# Minibinder design review: a Flavobacteriaceae lipocalin-like protein

The target is a lipocalin-like domain-containing protein from Flavobacteriaceae.

Target sequence: MKHILFLACILISVSAYSQTEKELIGKWHLIGFTTPEGNKKSIQEEFGTTEVYQIFYKDHVFVSTIGDEEYSGTWELKDNNKELEIETDDGPLRFHVVYADKKKRTISNGMLGTLEYVRAANE

Starting binder: MIEELEELIEKYDGPYKPFLRALLERMRRYIEANGGKLSPEEEEQFATIILMAEALIARRLAREAA

Folding the sequences together gives this model.
């Protein structure tokens, strides 16, 4: 009884939001980075700049920028829009959608950590 | 794979070194916890991350040499 209820609480706490393609399309500014161990990090210290963005195009082009550096691939939403997959020259990179709405999104990867974005005003 | 990445990280003396060391240690702990075995999906994700880390190091080293 208690073990079943406890497991149900754990399962509920790991439930994820889904991301619509309409909401995802656009430009996003990285404002939060937390390591898998739970340590919040400074964007300036980790990346050498606060100008860190992800851009999702309607034609499924994906661009990530860190200052003047650019990395590109293609994006796809999978698992009923609960998983974001970025296909790159080095292979697919998969993120779990933790939270998503029109203005904010949070994604996570067990090796890379948790990334928090806000929609940039520039379309 | 992991051994090759470790060698590159230790030669690299740039701002991403602490992050890359933590990433490598995290991968090692995960593999050990699973008895040295990864699912096909986990292998693909680890390989992608390793290749991206190596590319990051290579680009930084090439830029510094120029």
């Amino acid at each position: 009884m208690k073990h079943i209820l406890f497991l149900a609480c754990i399962l509920i706490s790991v439930s994820a939001y889904s991301q619509t393609e309409k909401e995802l399309i656009g430009k996003w500014h990285l404002i939060g980075f937390t390591t898998p161990e739970g340590n919040k990090k400074s964007i300036q210290e980790e990346f050498g700049t606060t100008e860190v963005y992800q851009i999702f195009y309607k034609d499924h082009v994906f661009v990530s920028t860190i200052g003047d550096e650019e990395y590109s691939g293609t994006w796809e939403l999978k698992d009923n829009n609960k998983e974001l997959e970025i296909e790159t020259d080095d292979g697919p990179l998969r993120f779990h959608v933790v939270y998503a709405d029109k203005k904010k999104r949070t994604i996570s990867n067990g090796m890379l950590g948790t990334l928090e974005y806000v929609r940039a005003a520039n379309e | 794979m992991i051994e090759e990445l470790e060698e590159l990280i230790e030669k690299y003396d740039g701002p991403y070194k602490p992050f890359l060391r933590a990433l490598l240690e995290r991968m090692r702990r995960y593999i050990e916890a699973n008895g040295g075995k990864l699912s096909p999906e986990e292998e693909e994700q680890f390989a992608t991350i390793i290749l991206m880390a190596e590319a990051l190091i290579a680009r930084r080293l090439a830029r510094e040499a120029a």

Every structure and binding outcome here comes from computational prediction, and none has been measured.

## Round 1: R26E and T48A

Binder R26, in helix 2, forms a salt bridge with target E37, lies against P36 and M111, and hydrogen-bonds to the M111 backbone. Binder T48, in helix 3, rests on target G91, P92 and L93 and bonds to the P92 backbone. The complex bearing both changes is predicted to be far looser than with the starting binder, which remains the working design.

No reliable pose emerges. Glutamate may repel E37 and alanine lacks threonine's hydroxyl, but their effects cannot be separated.

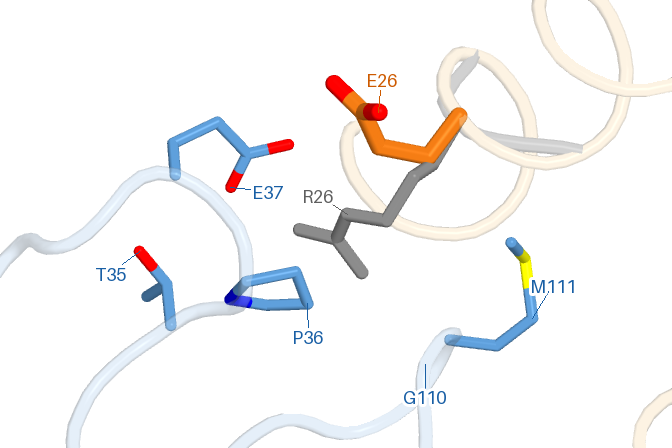
R26E, overlaid on the earlier pose near target P36, E37 and M111, with the old side chain gray, the new one orange and target residues blue. Here and below, any dashes link polar atoms that lie close in one sampled model; the description keeps to bonds found in a majority of the models.

## Round 2: M52Q and R60K

Binder M52 nestles against target Y71, D90 and L93, while R60 pairs with target E69. With both changes, modelled binding drops sharply, and neither is kept.

The binder has no dependable placement. Lysine preserves the charge, so a polar amide against Y71 and L93 is the likelier problem, though that is not tested alone.

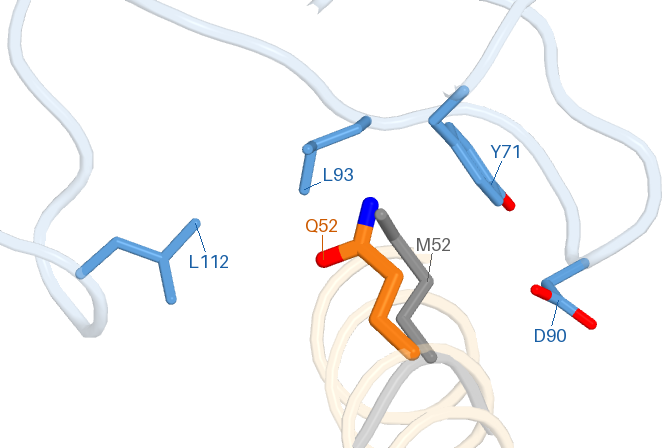
M52Q, overlaid on the earlier pose beside target Y71, D90, L93 and L112.

## Round 3: Y16R and L51I

Binder Y16 leans on target F47, and L51 on target D90. This variant is expected to bind much worse than the working design and is dropped.

Its pose is uncertain. Arginine removes an aromatic partner for F47, and β-branched isoleucine suits a helix less well than leucine; either could contribute.

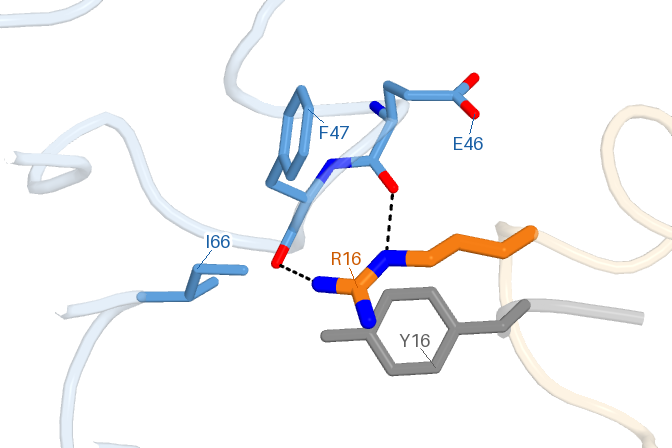
Y16R near target E46, F47 and I66.

## Round 4: M52P

This round changes only the binder methionine that meets target Y71, D90 and L93. In the prediction, M52P renders the binder far less potent, so methionine stays.

No convincing complex forms. Proline probably both removes the long nonpolar side chain and disturbs helix 3, since it cannot donate a backbone hydrogen bond.

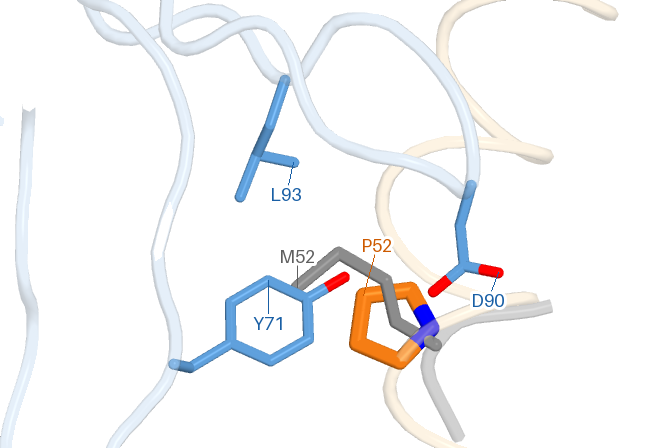
M52P, overlaid on the earlier pose beside target Y71, D90 and L93.

## Round 5: T48S and R59L

Binder T48 covers target G91 to L93 and bonds to the P92 backbone; R59 only grazes target Y71. The pair is predicted to disfavor complex formation and is set aside.

S48 keeps the bond and the G91 and P92 contacts but misses L93. L59 brushes target E70, and binder M52 leaves D90. Threonine's methyl may help fill this site, although removing a positive charge near acidic target residues could also matter.

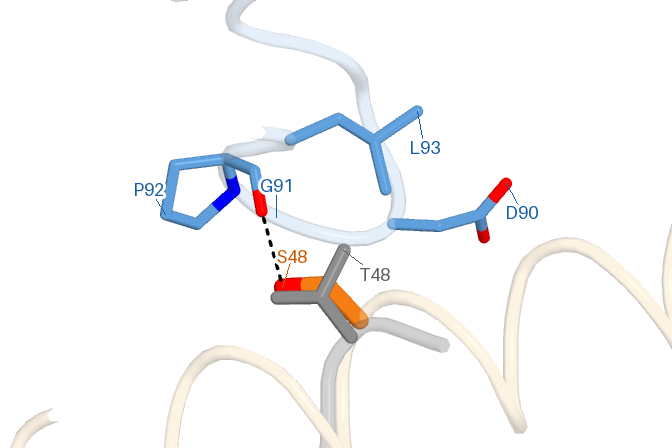
T48S beside target D90, G91, P92 and L93.

## Round 6: Y30F and E41Y

Binder Y30 sits against target M111, and E41 makes only glancing contact with target R94. The modelled complex is looser than with the working design, so both changes are discarded.

F30 still meets M111, and Y41 now lies against R94. These contacts do not explain the decline, though losing a negative charge near R94 is one possibility.

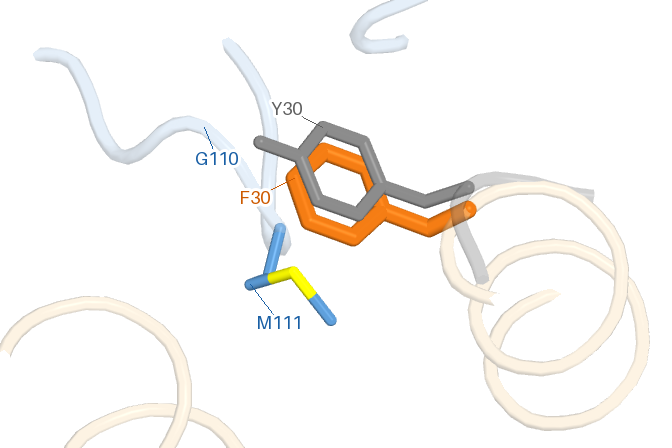
Y30F near target G110 and M111, with the old binder overlaid on the new pose.

## Round 7: A55P

Binder A55 lies at the edge of contact with target D90. With proline here, predicted binding falls steeply, and alanine is retained.

The binder cannot be placed with confidence. Since alanine contributes so little contact, distortion of helix 3 is the likely cause.

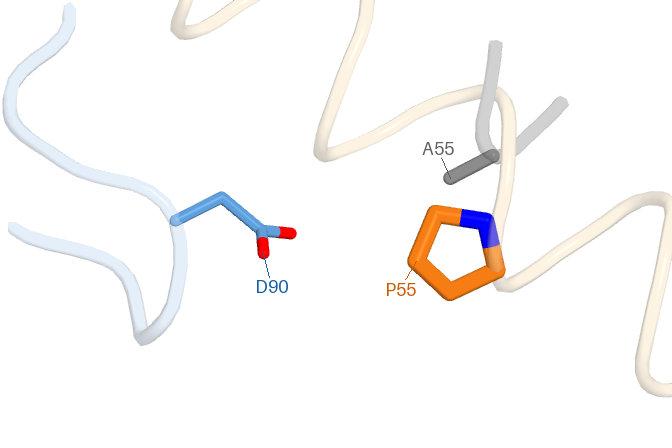
A55P near target D90.

## Round 8: R26A

Binder R26 bridges to target E37, touches P36 and M111, and bonds to the M111 backbone. The R26A variant is expected to bind much worse and is not kept.

Again there is no trustworthy pose. Removing this side chain is costly even without adding an opposing charge, which suggests that losing R26 could alone account for round 1.

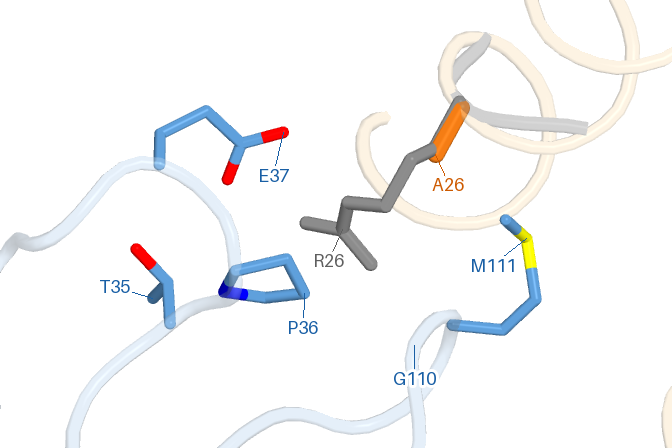
R26A, overlaid on the earlier pose near target P36, E37 and M111.

## Round 9: F19W

Binder F19, in helix 2, rests against target F33. By prediction, F19W makes the binder less potent, so phenylalanine stays.

W19 touches and hydrogen-bonds to target E46 instead of meeting F33. Binder R59 gains a bond to the target E70 backbone, while M52 loses D90. The larger ring may shift the fit, giving up aromatic packing that the new bonds do not repay.

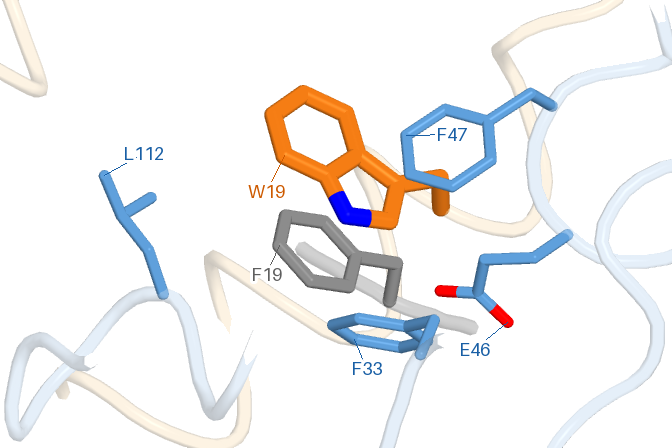
F19W among target F33, E46, F47 and L112.

## Round 10: L51N and R60Q

Binder L51 lies against target D90, and R60 forms a salt bridge with target E69. Together the changes are predicted to favor complex formation, and this variant becomes the working design.

N51 stays against D90 and adds a bond to its backbone, while Q60 touches and hydrogen-bonds to E69. Binder Y16 now bonds to the backbone of target I66, D68 and E69. Binder R26 loses the E37 salt bridge, and both R26 and M27 lose packing against M111. The amides may suit these acidic sites and help the binder settle differently, but neither can be credited alone.

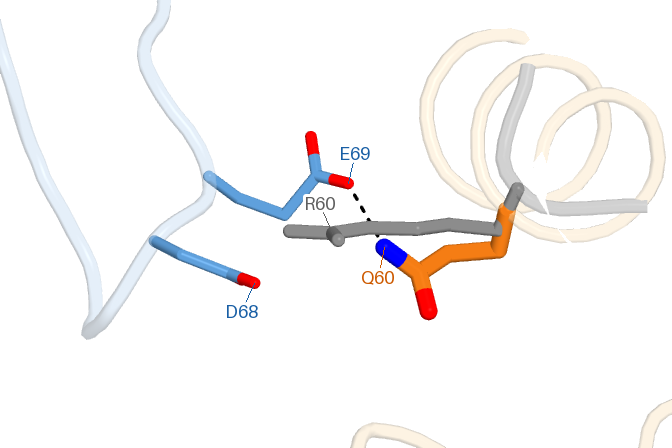
R60Q near target D68 and E69, with the old binder overlaid on the new pose.

## Round 11: R59E

In the new working design, binder R59 pairs with target E69 and lies along Y71. The complex with R59E is predicted to be far looser, and arginine is kept.

No clear pose results. The reversal removes a salt bridge and probably brings repulsion from target E69 and E70.

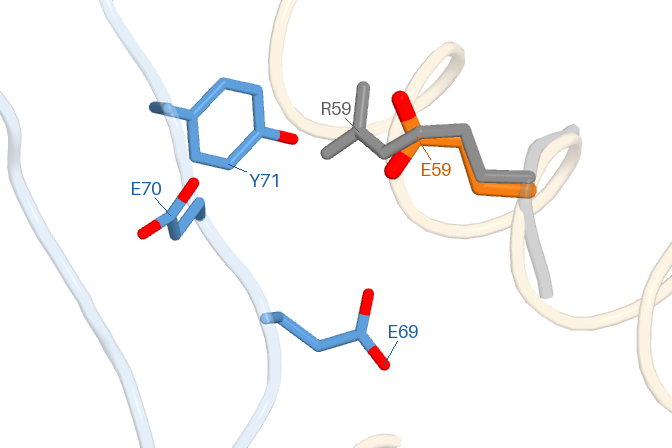
R59E beside target E69, E70 and Y71.

## Round 12: Q60M

Binder Q60 touches target E69 and hydrogen-bonds to it. With methionine, modelled binding drops, so the working design is unchanged.

M60 keeps the contact but not the bond. Binder Y16 also loses its contact with target I66 and its backbone bonds to I66 and D68. The glutamine amide seems to help hold this end of the interface in register.

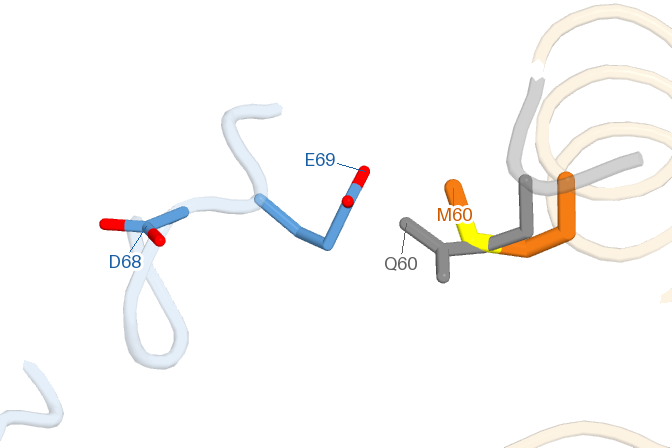
Q60M near target D68 and E69.

## Round 13: Q45I and N51H

Binder Q45 hydrogen-bonds to target N109 and the backbone of P92 and R94, while resting on L93 and R94. Binder N51 touches target D90 and bonds to its backbone. The variant is expected to bind worse and is dropped.

I45 lies against P92, L93 and R94, and H51 against D90, but neither makes a hydrogen bond. Packing apparently cannot replace these polar links, though each change's share is unknown.

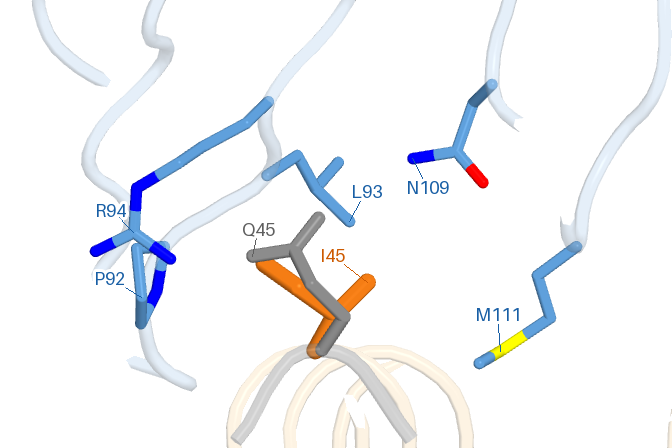
Q45I among target P92, L93, R94, N109 and M111.

## Round 14: R26V

Binder R26 now lies against target F33 and forms a salt bridge with target E46. R26V is predicted to render the binder much less potent, and arginine stays.

V26 meets P36 and M111 instead. Binder F19 regains target F33, but Y16 loses its backbone bonds to I66, D68 and E69. Arginine's reach and charge may position helix 2, so that removing them affects contacts well away from the change.

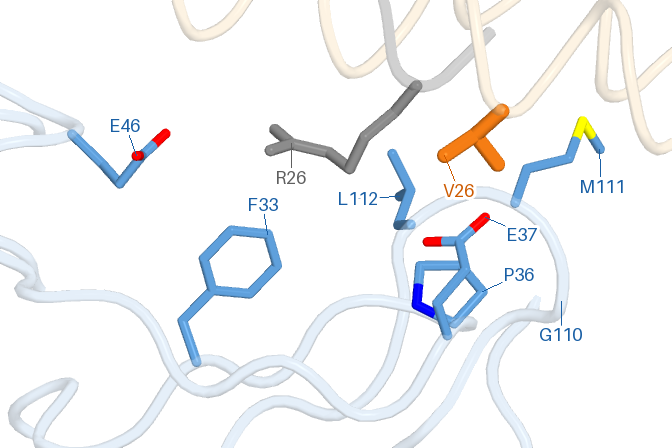
R26V among target F33, P36, E37, E46 and M111.

## Round 15: F46L

Binder F46, in helix 3, presses against target M111. F46L is predicted to favor complex formation and joins the working design.

L46 meets the same methionine, so the contacts do not explain the gain. A smaller, more flexible nonpolar side chain may simply fit better.

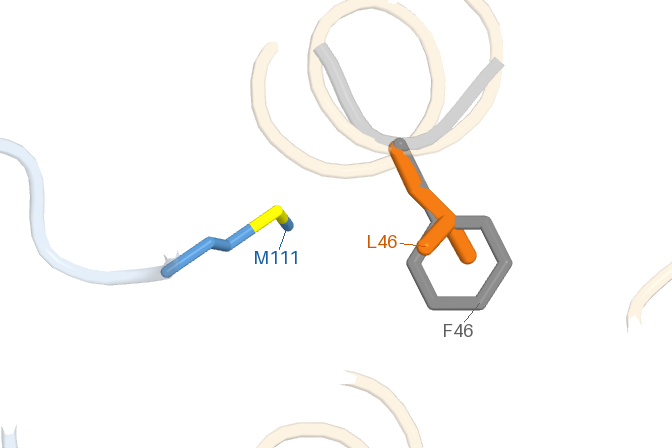
F46L beside target M111.

## Round 16: Y16L

Binder Y16 rests on target I66 and E69 and hydrogen-bonds to the backbone of I66, D68 and E69. The modelled complex with Y16L is far looser than with the working design, so tyrosine is retained.

L16 still touches I66 and E69 but has no hydroxyl for those bonds. Binder N51 also loses its bond to target D90, and R59 leaves Y71. Tyrosine probably anchors the binder to this target turn in a way nonpolar contact cannot.

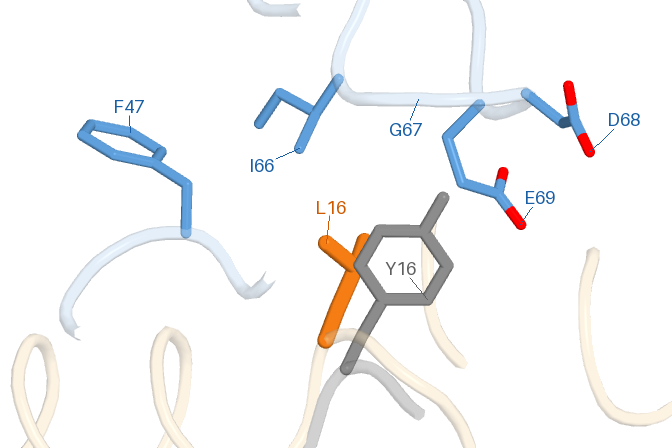
Y16L near target F47, I66, G67, D68 and E69.

## Round 17: Y16L and A55S

The change at binder Y16, which bonds to the target's I66 to E69 turn, is paired with one at A55, which just brushes target D90. Predicted binding drops relative to the working design, though less than with Y16L alone, and the pair is not kept.

L16 touches only E69, while S55 hydrogen-bonds to D90. Binder R29 gains a salt bridge to target E37 and R59 a bond to the E70 backbone, but the E69 packing of L56, salt bridge of R59 and hydrogen bond of Q60 disappear. Serine's new bond may partly offset the missing tyrosine.

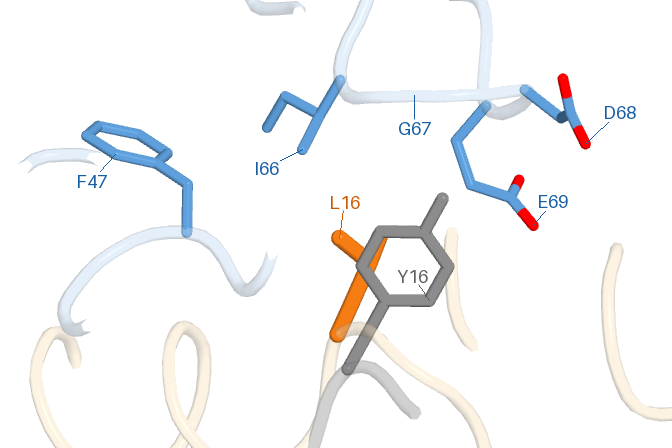
Y16L near target F47, I66, G67, D68 and E69.

## Round 18: Y16L and R26M

Binder Y16, with its bonds to the target backbone, is replaced along with R26, which touches target F33 and P36 and pairs with E46. This variant is expected to bind much worse and is discarded.

L16 and M26 keep the packing but lose the polar links. Binder N51, L56 and R59 also lose interactions, despite new ones from R29 to target E37 and R59 to E70. Y16L is already very costly alone, so the effect of R26M is unclear.

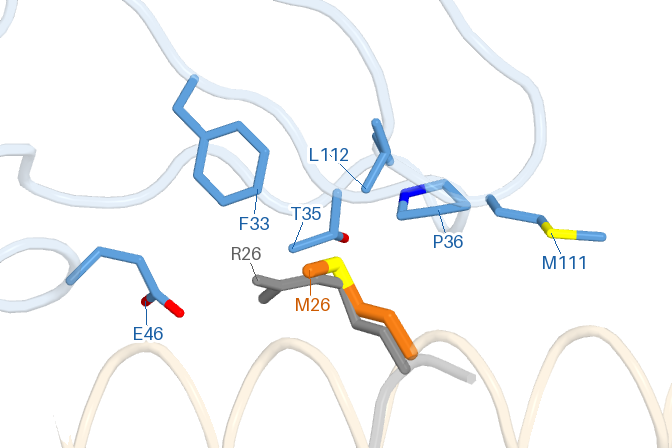
R26M among target F33, P36, E46 and M111.

## Round 19: Y16L and L56M

Binder Y16, bonded to the target's I66 to E69 turn, changes together with L56, which rests on target E69. The combination is predicted to strongly disfavor complex formation, and the working design stands.

L16 touches I66 and E69 without bonding, M56 finds no lasting target contact, and binder N51 loses its bond to D90. Methionine appears to offer no compensation for the tyrosine.

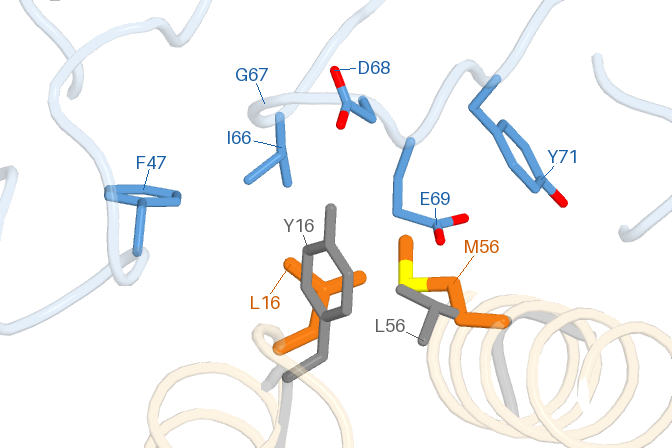
Y16L and L56M near target I66, D68, E69 and Y71.

## The resulting design

The best design is the round 15 variant, carrying F46L, L51N and R60Q. It is predicted to bind far better than the starting binder, with a confidently modelled interface.

Final binder: MIEELEELIEKYDGPYKPFLRALLERMRRYIEANGGKLSPEEEEQLATIINMAEALIARQLAREAA

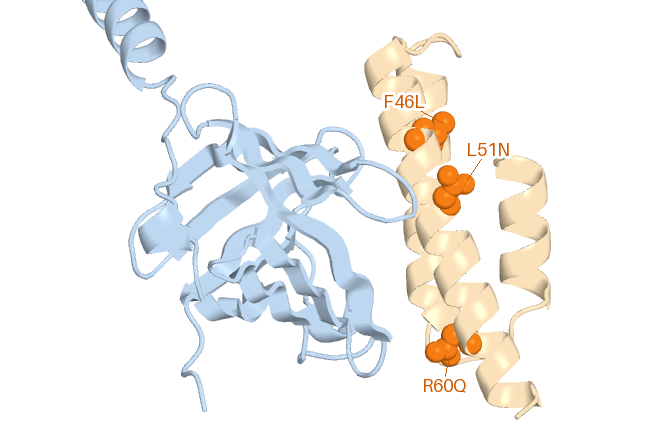
The whole final complex, with the target pale blue, the binder pale orange and the side chains that differ from the start as orange spheres.

## What the target wants from a binder

On helix 2, the predictions favor tyrosine at binder position 16, bonding to the backbone of target I66, D68 and E69. At 26 they favor arginine, which reaches along target F33 and P36 to pair with E46. At 19, now against target F47 and I66, phenylalanine was preferred to tryptophan in the starting design.

On helix 3, they favor a nonpolar core with polar anchors. Binder L46 and I49 meet target M111, as do M27 and Y30 from helix 2, while M52 covers target Y71 and L93. Binder Q45, T48 and N51 bond to the target backbone between D90 and R94, although these were changed only in pairs. Near target E69, the predictions favor a positive charge at binder 59 and a hydrogen-bonding amide at 60. Serine at 55 is a tentative lead, seen only without Y16.

The predictions argue against proline within helix 3, a negative charge at 59, short side chains at 26, and purely nonpolar replacements for the hydrogen-bonding residues at 16 and 60.